Researcher: The surface our nanobody covers is a mostly helical patch, mixing charged and nonpolar side chains, on a NADAR domain-containing protein from Aspergillus.

The target sequence is: MAQETLLNNRYLANPNIRVTDSHIYFLRGILSNWHPSPEPFTGERALELCLAQLDTLGIPHPAKDAISTRLVESFSFRRGEQWMMAMKAWLFERDSVPLGESVIDKNSVNELQREMLNIKPFPRAADAQRRGLWESALCRIMRTNSPKSQKMLGRKVPNFRDDLWTKASGAIVVAGCVARAEVDDELKGLYLASGQRVFVEGSRRDRVWGVGLDWKSKEILDKTNWRGSNRLGEAHDDAAGMVRAKTRSSEE

The starting binder is: EVQLVESGGGLVQPGGSLRLSCAASGRDFDDYYFGWFRQAPGQEREFVALITRLTQTADYSDSAKGRFTISRDNAKNTVYLQMNSLKPEDTGVYFCAARGPNDAEWDYWGQGTQVTVSS

Predicted starting complex, target first:
């Protein structure tokens, strides 16, 4: 007997989603990894949300006190795509960046972060470590606000292991979605309003993260027609559930 | 509907470890979000850890981060809380809870298992 607060819910009236009793279909807008958050989320929070699961899955990654880990924690992200590609670089680029595994203090990390995000700084030739970092995939991904460029840079991450990425990327994307919802009241509101519905990315061209069908097509309404794994939809399902589980009914 | 039964509590010295288990019975274990909560005498029940259903992504309270690990084994219909580096402040009754994907609240609770951290 759920009275239809859903019929009057402004979050479900969003023109970039298609809502049925059982599903929410999307391609772009706030549910897209390419959508910019109005406020950035931190790498520290997003990494916190996935690091334990990466360890459980046996995914090799830089040490907690490594420079690359501290840099990821210090960065801010406006898009799930940027977060996802930064994490790909963090996992796989490791020894290709001449950083070493040195421990540095927080003020030095903040200064290094500002240096790495400046479009124009050019480390002196004698500072090969800083030059290697500046040219790294991680830092290039963080220096662009274009999700298309972020995706392209992610394809160039050295030492990529598809088997490890397939295992790791689900938890990484969920972490990004949760971190975004914590700083984006519209996404949080949509998650809370979604109810029992399953999120579905209706991309004709993406059979890994989407279902390989256009989100407005009649075919997408029948799951037996789906041609993809819908991994982004599943990530939104988990993120929405986590957000709902942490939100008490009396909180507002 | 799901019924939850916790086990694995006990008395342990500071710095010690315990592994709590939560056996779930009923339908559709895989569809539930699971959490651990704890309650010290005279205190309100507080969140400890949460695990999602699809990717098994976890989140923790500030006091649990780095020391506790929630996990689930869908084949055994069991949720776990590995607790390391235990402190006297961790003393309390630990409850397993379940929440469906559309539930407004944590609707299903176990009876609790006592954890006492004392020298």
């Amino acid at each position: 007997m759920a009275q239809e607060t859903l019929l009057n819910n402004r979050y479900l009236a969003n023109p970039n989603i298609r809502v049925t009793d059982s599903h929410i279909y999307f391609l772009r807008g706030i549910l897209s990894n390419w959508h910019p958050s109005p406020e950035p989320f931190t790498g520290e929070r997003a990494l916190e949300l996935c690091l334990a699961q990466l360890d459980t899955l046996g995914i090799p990654h830089p040490a907690k006190d490594a420079i690359s880990t501290r840099l990821v924690e210090s960065f801010s992200f406006r898009r799930g795509e940027q977060w996802m590609m930064a994490m790909k670089a963090w996992l796989f680029e490791r020894d290709s960046v001449p950083l070493g595994e040195s421990v540095i203090d927080k003020n030095s990390v903040n200064e290094l972060q500002r240096e790495m995000l400046n479009i124009k700084p050019f480390p002196r030739a004698a500072d090969a470590q800083r030059r290697g970092l500046w040219e790294s995939a991680l830092c290039r991904i963080m220096r662009t606000n274009s999700p298309k460029s972020q995706k392209m840079l992610g394809r160039k991450v050295p030492n990529f292991r598809d088997d490890l990425w397939t295992k790791a990327s689900g938890a990484i994307v969920v972490a990004g979605c949760v971190a975004r919802a914590e700083v984006d009241d519209e996404l949080k509101g949509l998650y809370l309003a979604s109810g029992q519905r399953v999120f579905v990315e209706g991309s004709r061209r993406d059979r890994v993260w989407g279902v390989g069908l256009d989100w407005k097509s009649k075919e997408i309404l029948d799951k037996t027609n789906w041609r993809g794994s819908n991994r982004l939809g599943e990530a939104h399902d988990d993120a929405a559930g986590m957000v709902r589980a942490k939100t008490r009914s009396s909180e507002e | 509907e799901v019924q939850l039964v916790e086990s694995g509590g006990g008395l342990v010295q500071p710095g010690g470890s315990l592994r709590l288990s939560c056996a779930a019975s009923g339908r559709d274990f895989d569809d539930y979000y699971f959490g651990w909560f704890r309650q010290a005498p005279g205190q309100e029940r507080e969140f400890v850890a949460l695990i999602t259903r699809l990717t098994q992504t976890a989140d923790y309270s500030d006091s649990a981060k780095g020391r506790f690990t929630i996990s689930r084994d869908n084949a055994k219909n069991t949720v776990y809380l590995q607790m390391n580096s235990l402190k006297p402040e961790d003393t309390g009754v630990y409850f397993c809870a379940a929440r469906g994907p559309n539930d407004a609240e944590w609707d299903y609770w176990g009876q609790g298992t006592q954890v006492t951290v004392s020298s």

Modeller: All structures here, and all verdicts on whether binding rises, falls or holds, are computed rather than measured. Numbering is sequential along each chain, not an antibody scheme. Each step edits the best design so far, the reference.

Researcher: Does p.Asp59Pro, in CDR2, make a stronger binder than the starting design, or a weaker one?

Modeller: A weaker one, by prediction. Binder Asp59 forms salt bridges with target Arg45 and Lys246 and lies against Leu49 and Met242. With proline, no reliable complex emerges. Losing the charge may be responsible, as may the constrained backbone.

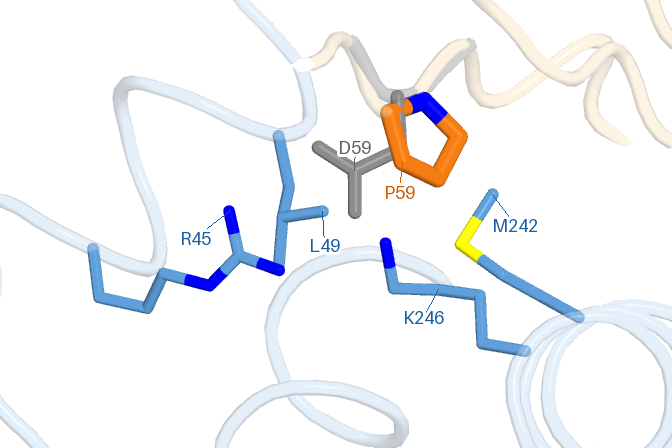
The p.Asp59Pro variant is overlaid on the earlier pose near target Arg45 and Lys246, with the old side chain gray, the new one orange and target residues blue. These views use one predicted model apiece and draw its polar contacts as dashes; some don't hold up in repeat predictions, and the text doesn't count them.

Researcher: Is p.Arg53Gly, also in CDR2, expected to keep, gain or lose binding?

Modeller: It is expected to lose binding. Binder Arg53 hydrogen-bonds to target Asp238 through its backbone, which glycine could also do, so the contacts don't explain why the variant's placement is uncertain. Perhaps glycine makes the loop too flexible.

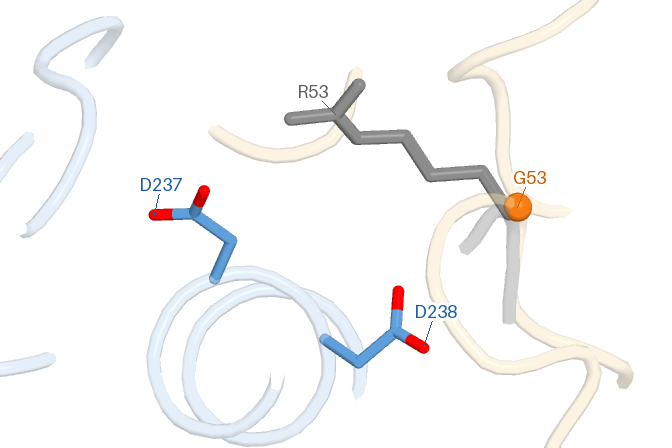
The p.Arg53Gly variant is overlaid on the earlier pose beside target Asp237 and Asp238.

Researcher: Would p.Thr57Val, in the same loop, hurt the binder's grip?

Modeller: No, it improves the predicted grip and becomes the reference. Threonine touches target Val174 and Met242; valine keeps those and adds Leu49 and Ala171. Replacing a hydroxyl with a methyl probably suits these nonpolar neighbours. Binder Arg99 also gains a hydrogen bond to the backbone of target Ala245.

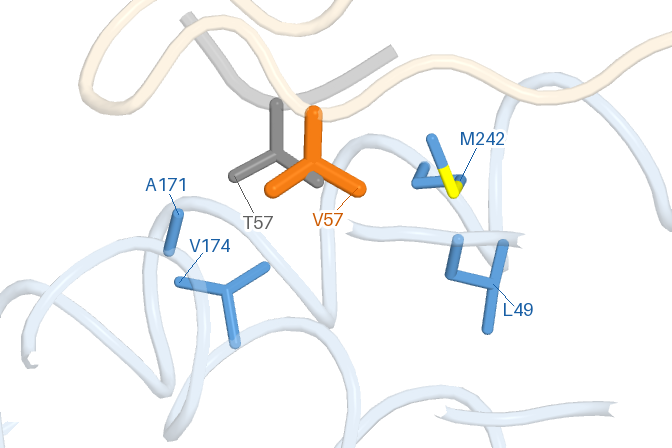
The p.Thr57Val edit is shown among target Leu49, Ala171, Val174 and Met242.

Researcher: Should p.Thr52Asn, in CDR2, bind worse than the reference?

Modeller: Yes, far worse in the prediction. Binder Thr52 hydrogen-bonds to target Asp238 and rests against it and Met242. Asparagine leaves no dependable pose. Its amide can form hydrogen bonds, but may have the wrong reach or shape here.

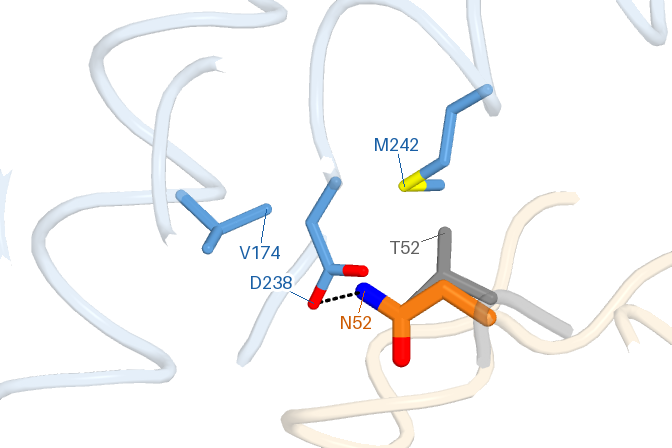
The p.Thr52Asn edit is shown with target Val174, Asp238 and Met242.

Researcher: Might p.Thr52Asn combined with p.Thr55Ile bind more poorly?

Modeller: Yes, much poorer binding is expected, with no trustworthy pose. In CDR2, binder Thr55 touches target Gly170 and Val174 and hydrogen-bonds to Asp238 through both backbone and side chain. Isoleucine lacks the hydroxyl, but the asparagine is already very damaging alone, so isoleucine's share is unclear.

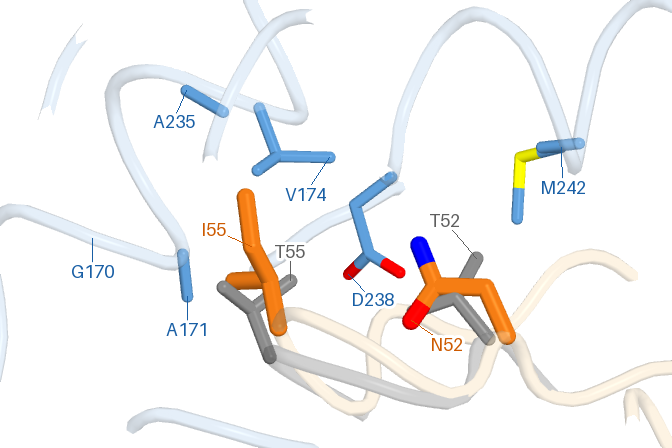
The variant with p.Thr52Asn and p.Thr55Ile is overlaid on the earlier pose near target Gly170, Val174, Asp238 and Met242.

Researcher: Which better describes p.Thr52Ser, a stronger binder or a weaker one?

Modeller: A far stronger one, as modelled, and it joins Val57 in the reference. Serine keeps the hydrogen bond to target Asp238 and the contact with Met242. Binder Tyr33 gains hydrogen bonds to the side chain and backbone of target Asp238, plus contact with Met242. Removing threonine's methyl may let the surfaces settle together. The gain comes even though binder Val57 and Asp59 leave target Met242, and binder Thr55 loses its backbone bond to target Gln53.

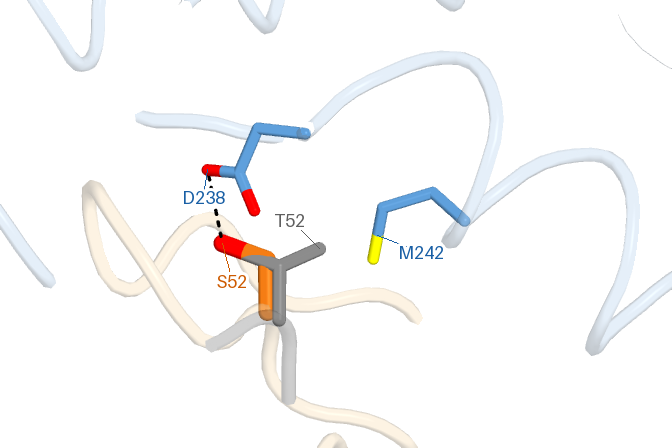
The p.Thr52Ser edit is shown beside target Asp238 and Met242.

Researcher: Is p.Ser52Leu likely to keep, gain or lose binding?

Modeller: A large loss is predicted. Serine's hydroxyl bonds to target Asp238, whereas leucine has no such donor and probably crowds the site. The variant cannot be placed with confidence.

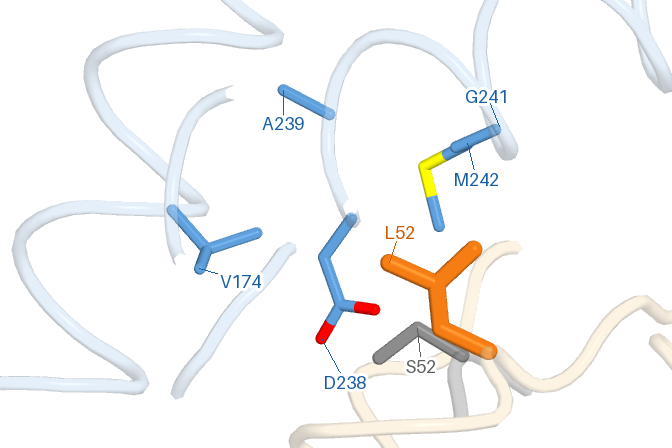
The p.Ser52Leu edit is shown with target Val174, Asp238 and Met242.

Researcher: Would p.Leu50Trp with p.Leu54Ser, both in CDR2, hurt the grip?

Modeller: Yes, they greatly weaken computed binding. Binder Leu50 lies against target Met242, Ala245 and Lys246, while binder Leu54 covers target Glu234 and Asp238. No convincing complex remains. Tryptophan may be too bulky or serine too small, but this step cannot separate them.

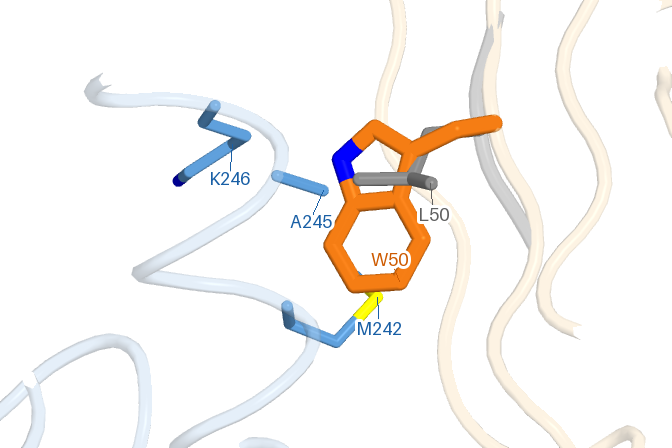
The p.Leu50Trp edit is overlaid on the earlier pose against target Met242, Ala245 and Lys246.

Researcher: Should p.Asp59Arg bind worse than the reference?

Modeller: Yes, it is predicted to bind worse. The salt bridges to target Arg45 and Lys246 disappear, and the binder sits differently, its new arginine hydrogen-bonding to target Gln196. Those basic target residues plausibly repel another positive charge.

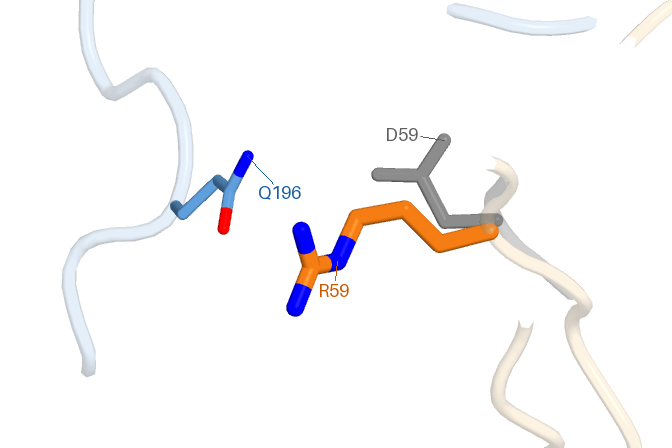
The p.Asp59Arg edit is shown near target Gln196, with the earlier binder overlaid on the variant's pose.

Researcher: Might p.Asp59Leu be expected to bind more poorly?

Modeller: Yes, far poorer binding is expected. Leucine cannot form the salt bridges and instead touches target Gly241 in a shifted pose. Binder Val57 regains target Met242, but binder Tyr33 and Leu50 lose it, and Tyr33 loses its bond to the backbone of target Asp237. Nonpolar contact seems a poor substitute for charge pairing here.

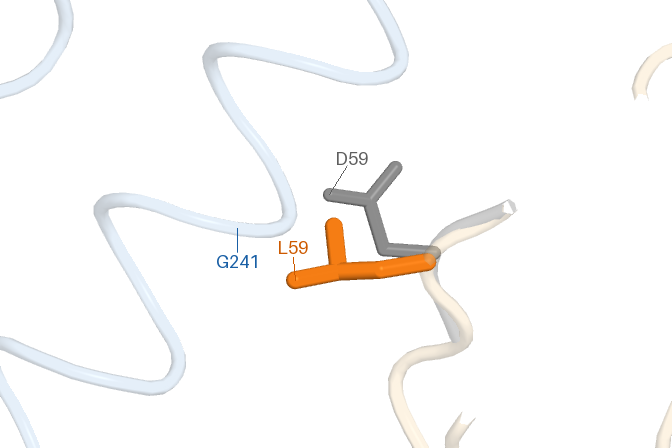
The p.Asp59Leu edit is shown near target Gly241, with the earlier binder overlaid on the variant's pose.

Researcher: Is the p.Ser52His variant a stronger binder or a weaker one?

Modeller: Much weaker, by prediction. Serine fits against target Asp238 and Met242, while histidine yields no reliable arrangement. Its ring probably needs too much room, consistent with the asparagine and leucine results.

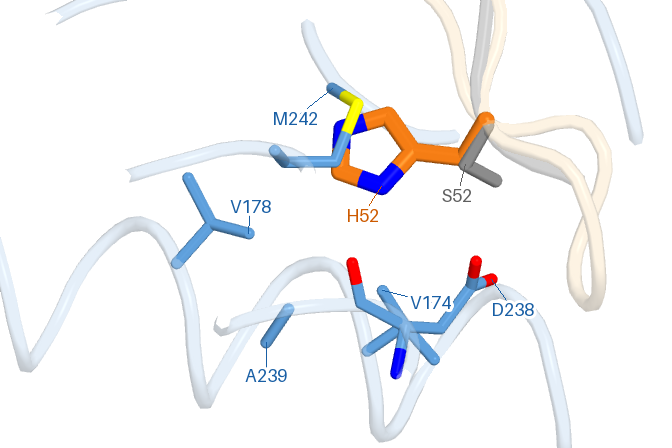
The p.Ser52His variant is overlaid on the earlier pose near target Val174, Val178, Asp238 and Met242.

Researcher: Is p.Tyr33Lys, in CDR1, expected to keep, gain or lose binding?

Modeller: It is expected to keep about the same binding, so the reference stands. Tyrosine hydrogen-bonds to target Asp237 and Asp238 and lies over Gly241 and Met242. Lysine instead forms a salt bridge with Asp237 in a different pose, which may offset the lost contacts.

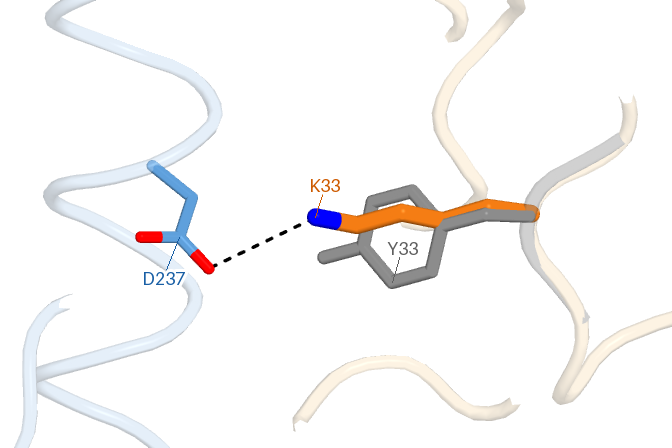
The p.Tyr33Lys edit is shown near target Asp237, with the earlier binder overlaid on the variant's pose.

Researcher: Would p.Asp59Glu together with p.Asn102Asp, in CDR3, hurt the grip?

Modeller: Yes, predicted binding falls sharply, and the pose becomes uncertain. Glutamate keeps the charge that pairs with target Arg45 and Lys246, but its length may spoil the geometry or bring it nearer target Glu182. The other edit puts a charge where binder Asn102 touches target Gln196. Either or both could be responsible.

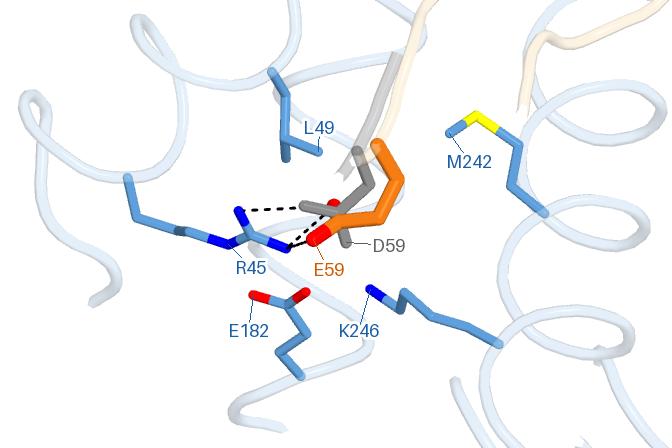
The p.Asp59Glu edit is shown with target Arg45, Glu182 and Lys246.

Researcher: Should p.Ala104Gln, in CDR3, bind worse than the reference?

Modeller: No, about the same in the prediction, and it is not carried forward. Alanine's backbone hydrogen-bonds to target Arg248, while glutamine only grazes that residue. This suggests the contact matters little.

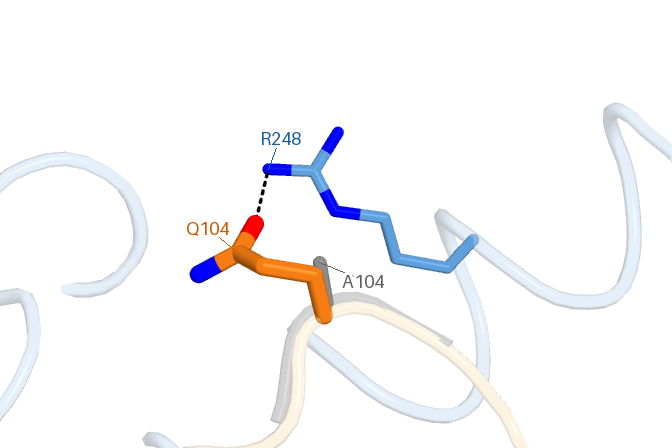
The p.Ala104Gln edit is shown beside target Arg248.

Researcher: Might p.Leu54Ile with p.Asn102Gly bind more poorly?

Modeller: No, better binding is expected, and both edits enter the reference. Isoleucine keeps leucine's contacts with target Glu234 and Asp238, including the backbone hydrogen bond to Asp238. Glycine just brushes target Gly195 and Gln196, where asparagine leaned on Gln196. Binder Thr55 recovers its backbone bond to target Gln53, while binder Tyr33 loses its bond to the side chain of target Asp238. These exchanges don't clearly explain the gain, and neither edit can take sole credit.

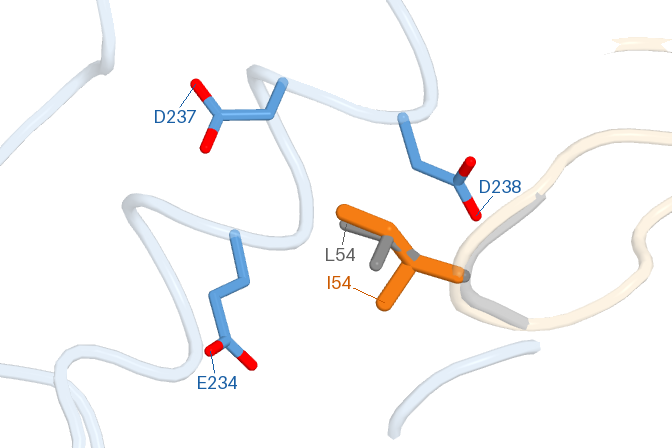
The p.Leu54Ile edit is shown with target Glu234, Asp237 and Asp238.

Researcher: Which better describes p.Tyr33Arg, stronger than the reference or weaker?

Modeller: Far weaker, as computed. Arginine forms a salt bridge with target Asp237 in a different pose, giving up tyrosine's bonds to the target backbone and its contact with Gly241 and Met242. Lysine makes that bridge without a penalty, though on an earlier reference, so charge alone cannot explain this result.

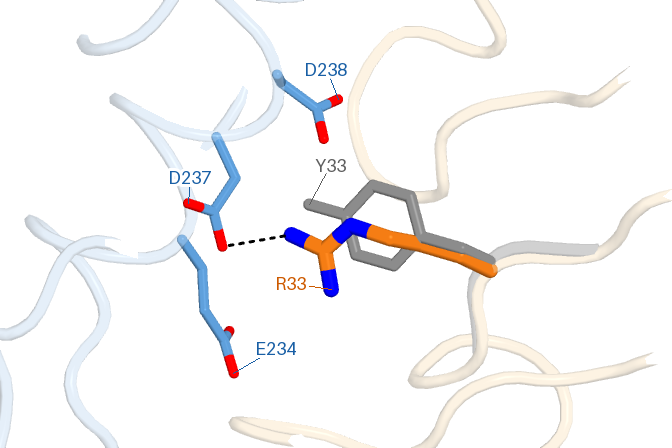
The p.Tyr33Arg edit is shown near target Glu234, Asp237 and Asp238, with the earlier binder overlaid on the variant's pose.

Researcher: Which design is best overall?

Modeller: The one carrying p.Thr52Ser, p.Leu54Ile, p.Thr57Val and p.Asn102Gly. It is predicted to bind far better than the start, with a confidently modelled interface.

Its sequence is: EVQLVESGGGLVQPGGSLRLSCAASGRDFDDYYFGWFRQAPGQEREFVALISRITQVADYSDSAKGRFTISRDNAKNTVYLQMNSLKPEDTGVYFCAARGPGDAEWDYWGQGTQVTVSS

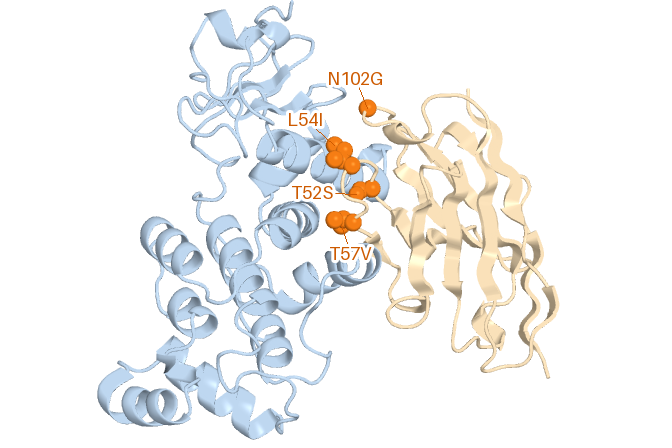
The whole final complex shows the target in pale blue and the binder in pale orange, with side chains that differ from the start as orange spheres.

Researcher: What does this target want from a binder?

Modeller: The predictions favor an interface carried by CDR2 around target Asp238, which accepts hydrogen bonds from the hydroxyls of binder Ser52 and Thr55 and the backbone of residues 53 to 55. Position 52 does best with little bulk, 57 with nonpolar valine, and 59 with aspartate facing target Arg45 and Lys246. Binder Leu50 and Ile54 supply aliphatic contact, and Tyr33 lies along the target helix, although lysine there can match it in another pose.

They argue against anything larger than serine at binder position 52, glycine at 53, arginine at 33, and proline, arginine or leucine at 59. The edits they reward at the centre of the interface are small adjustments of shape and polarity that preserve CDR2's hydrogen bonds to target Asp238.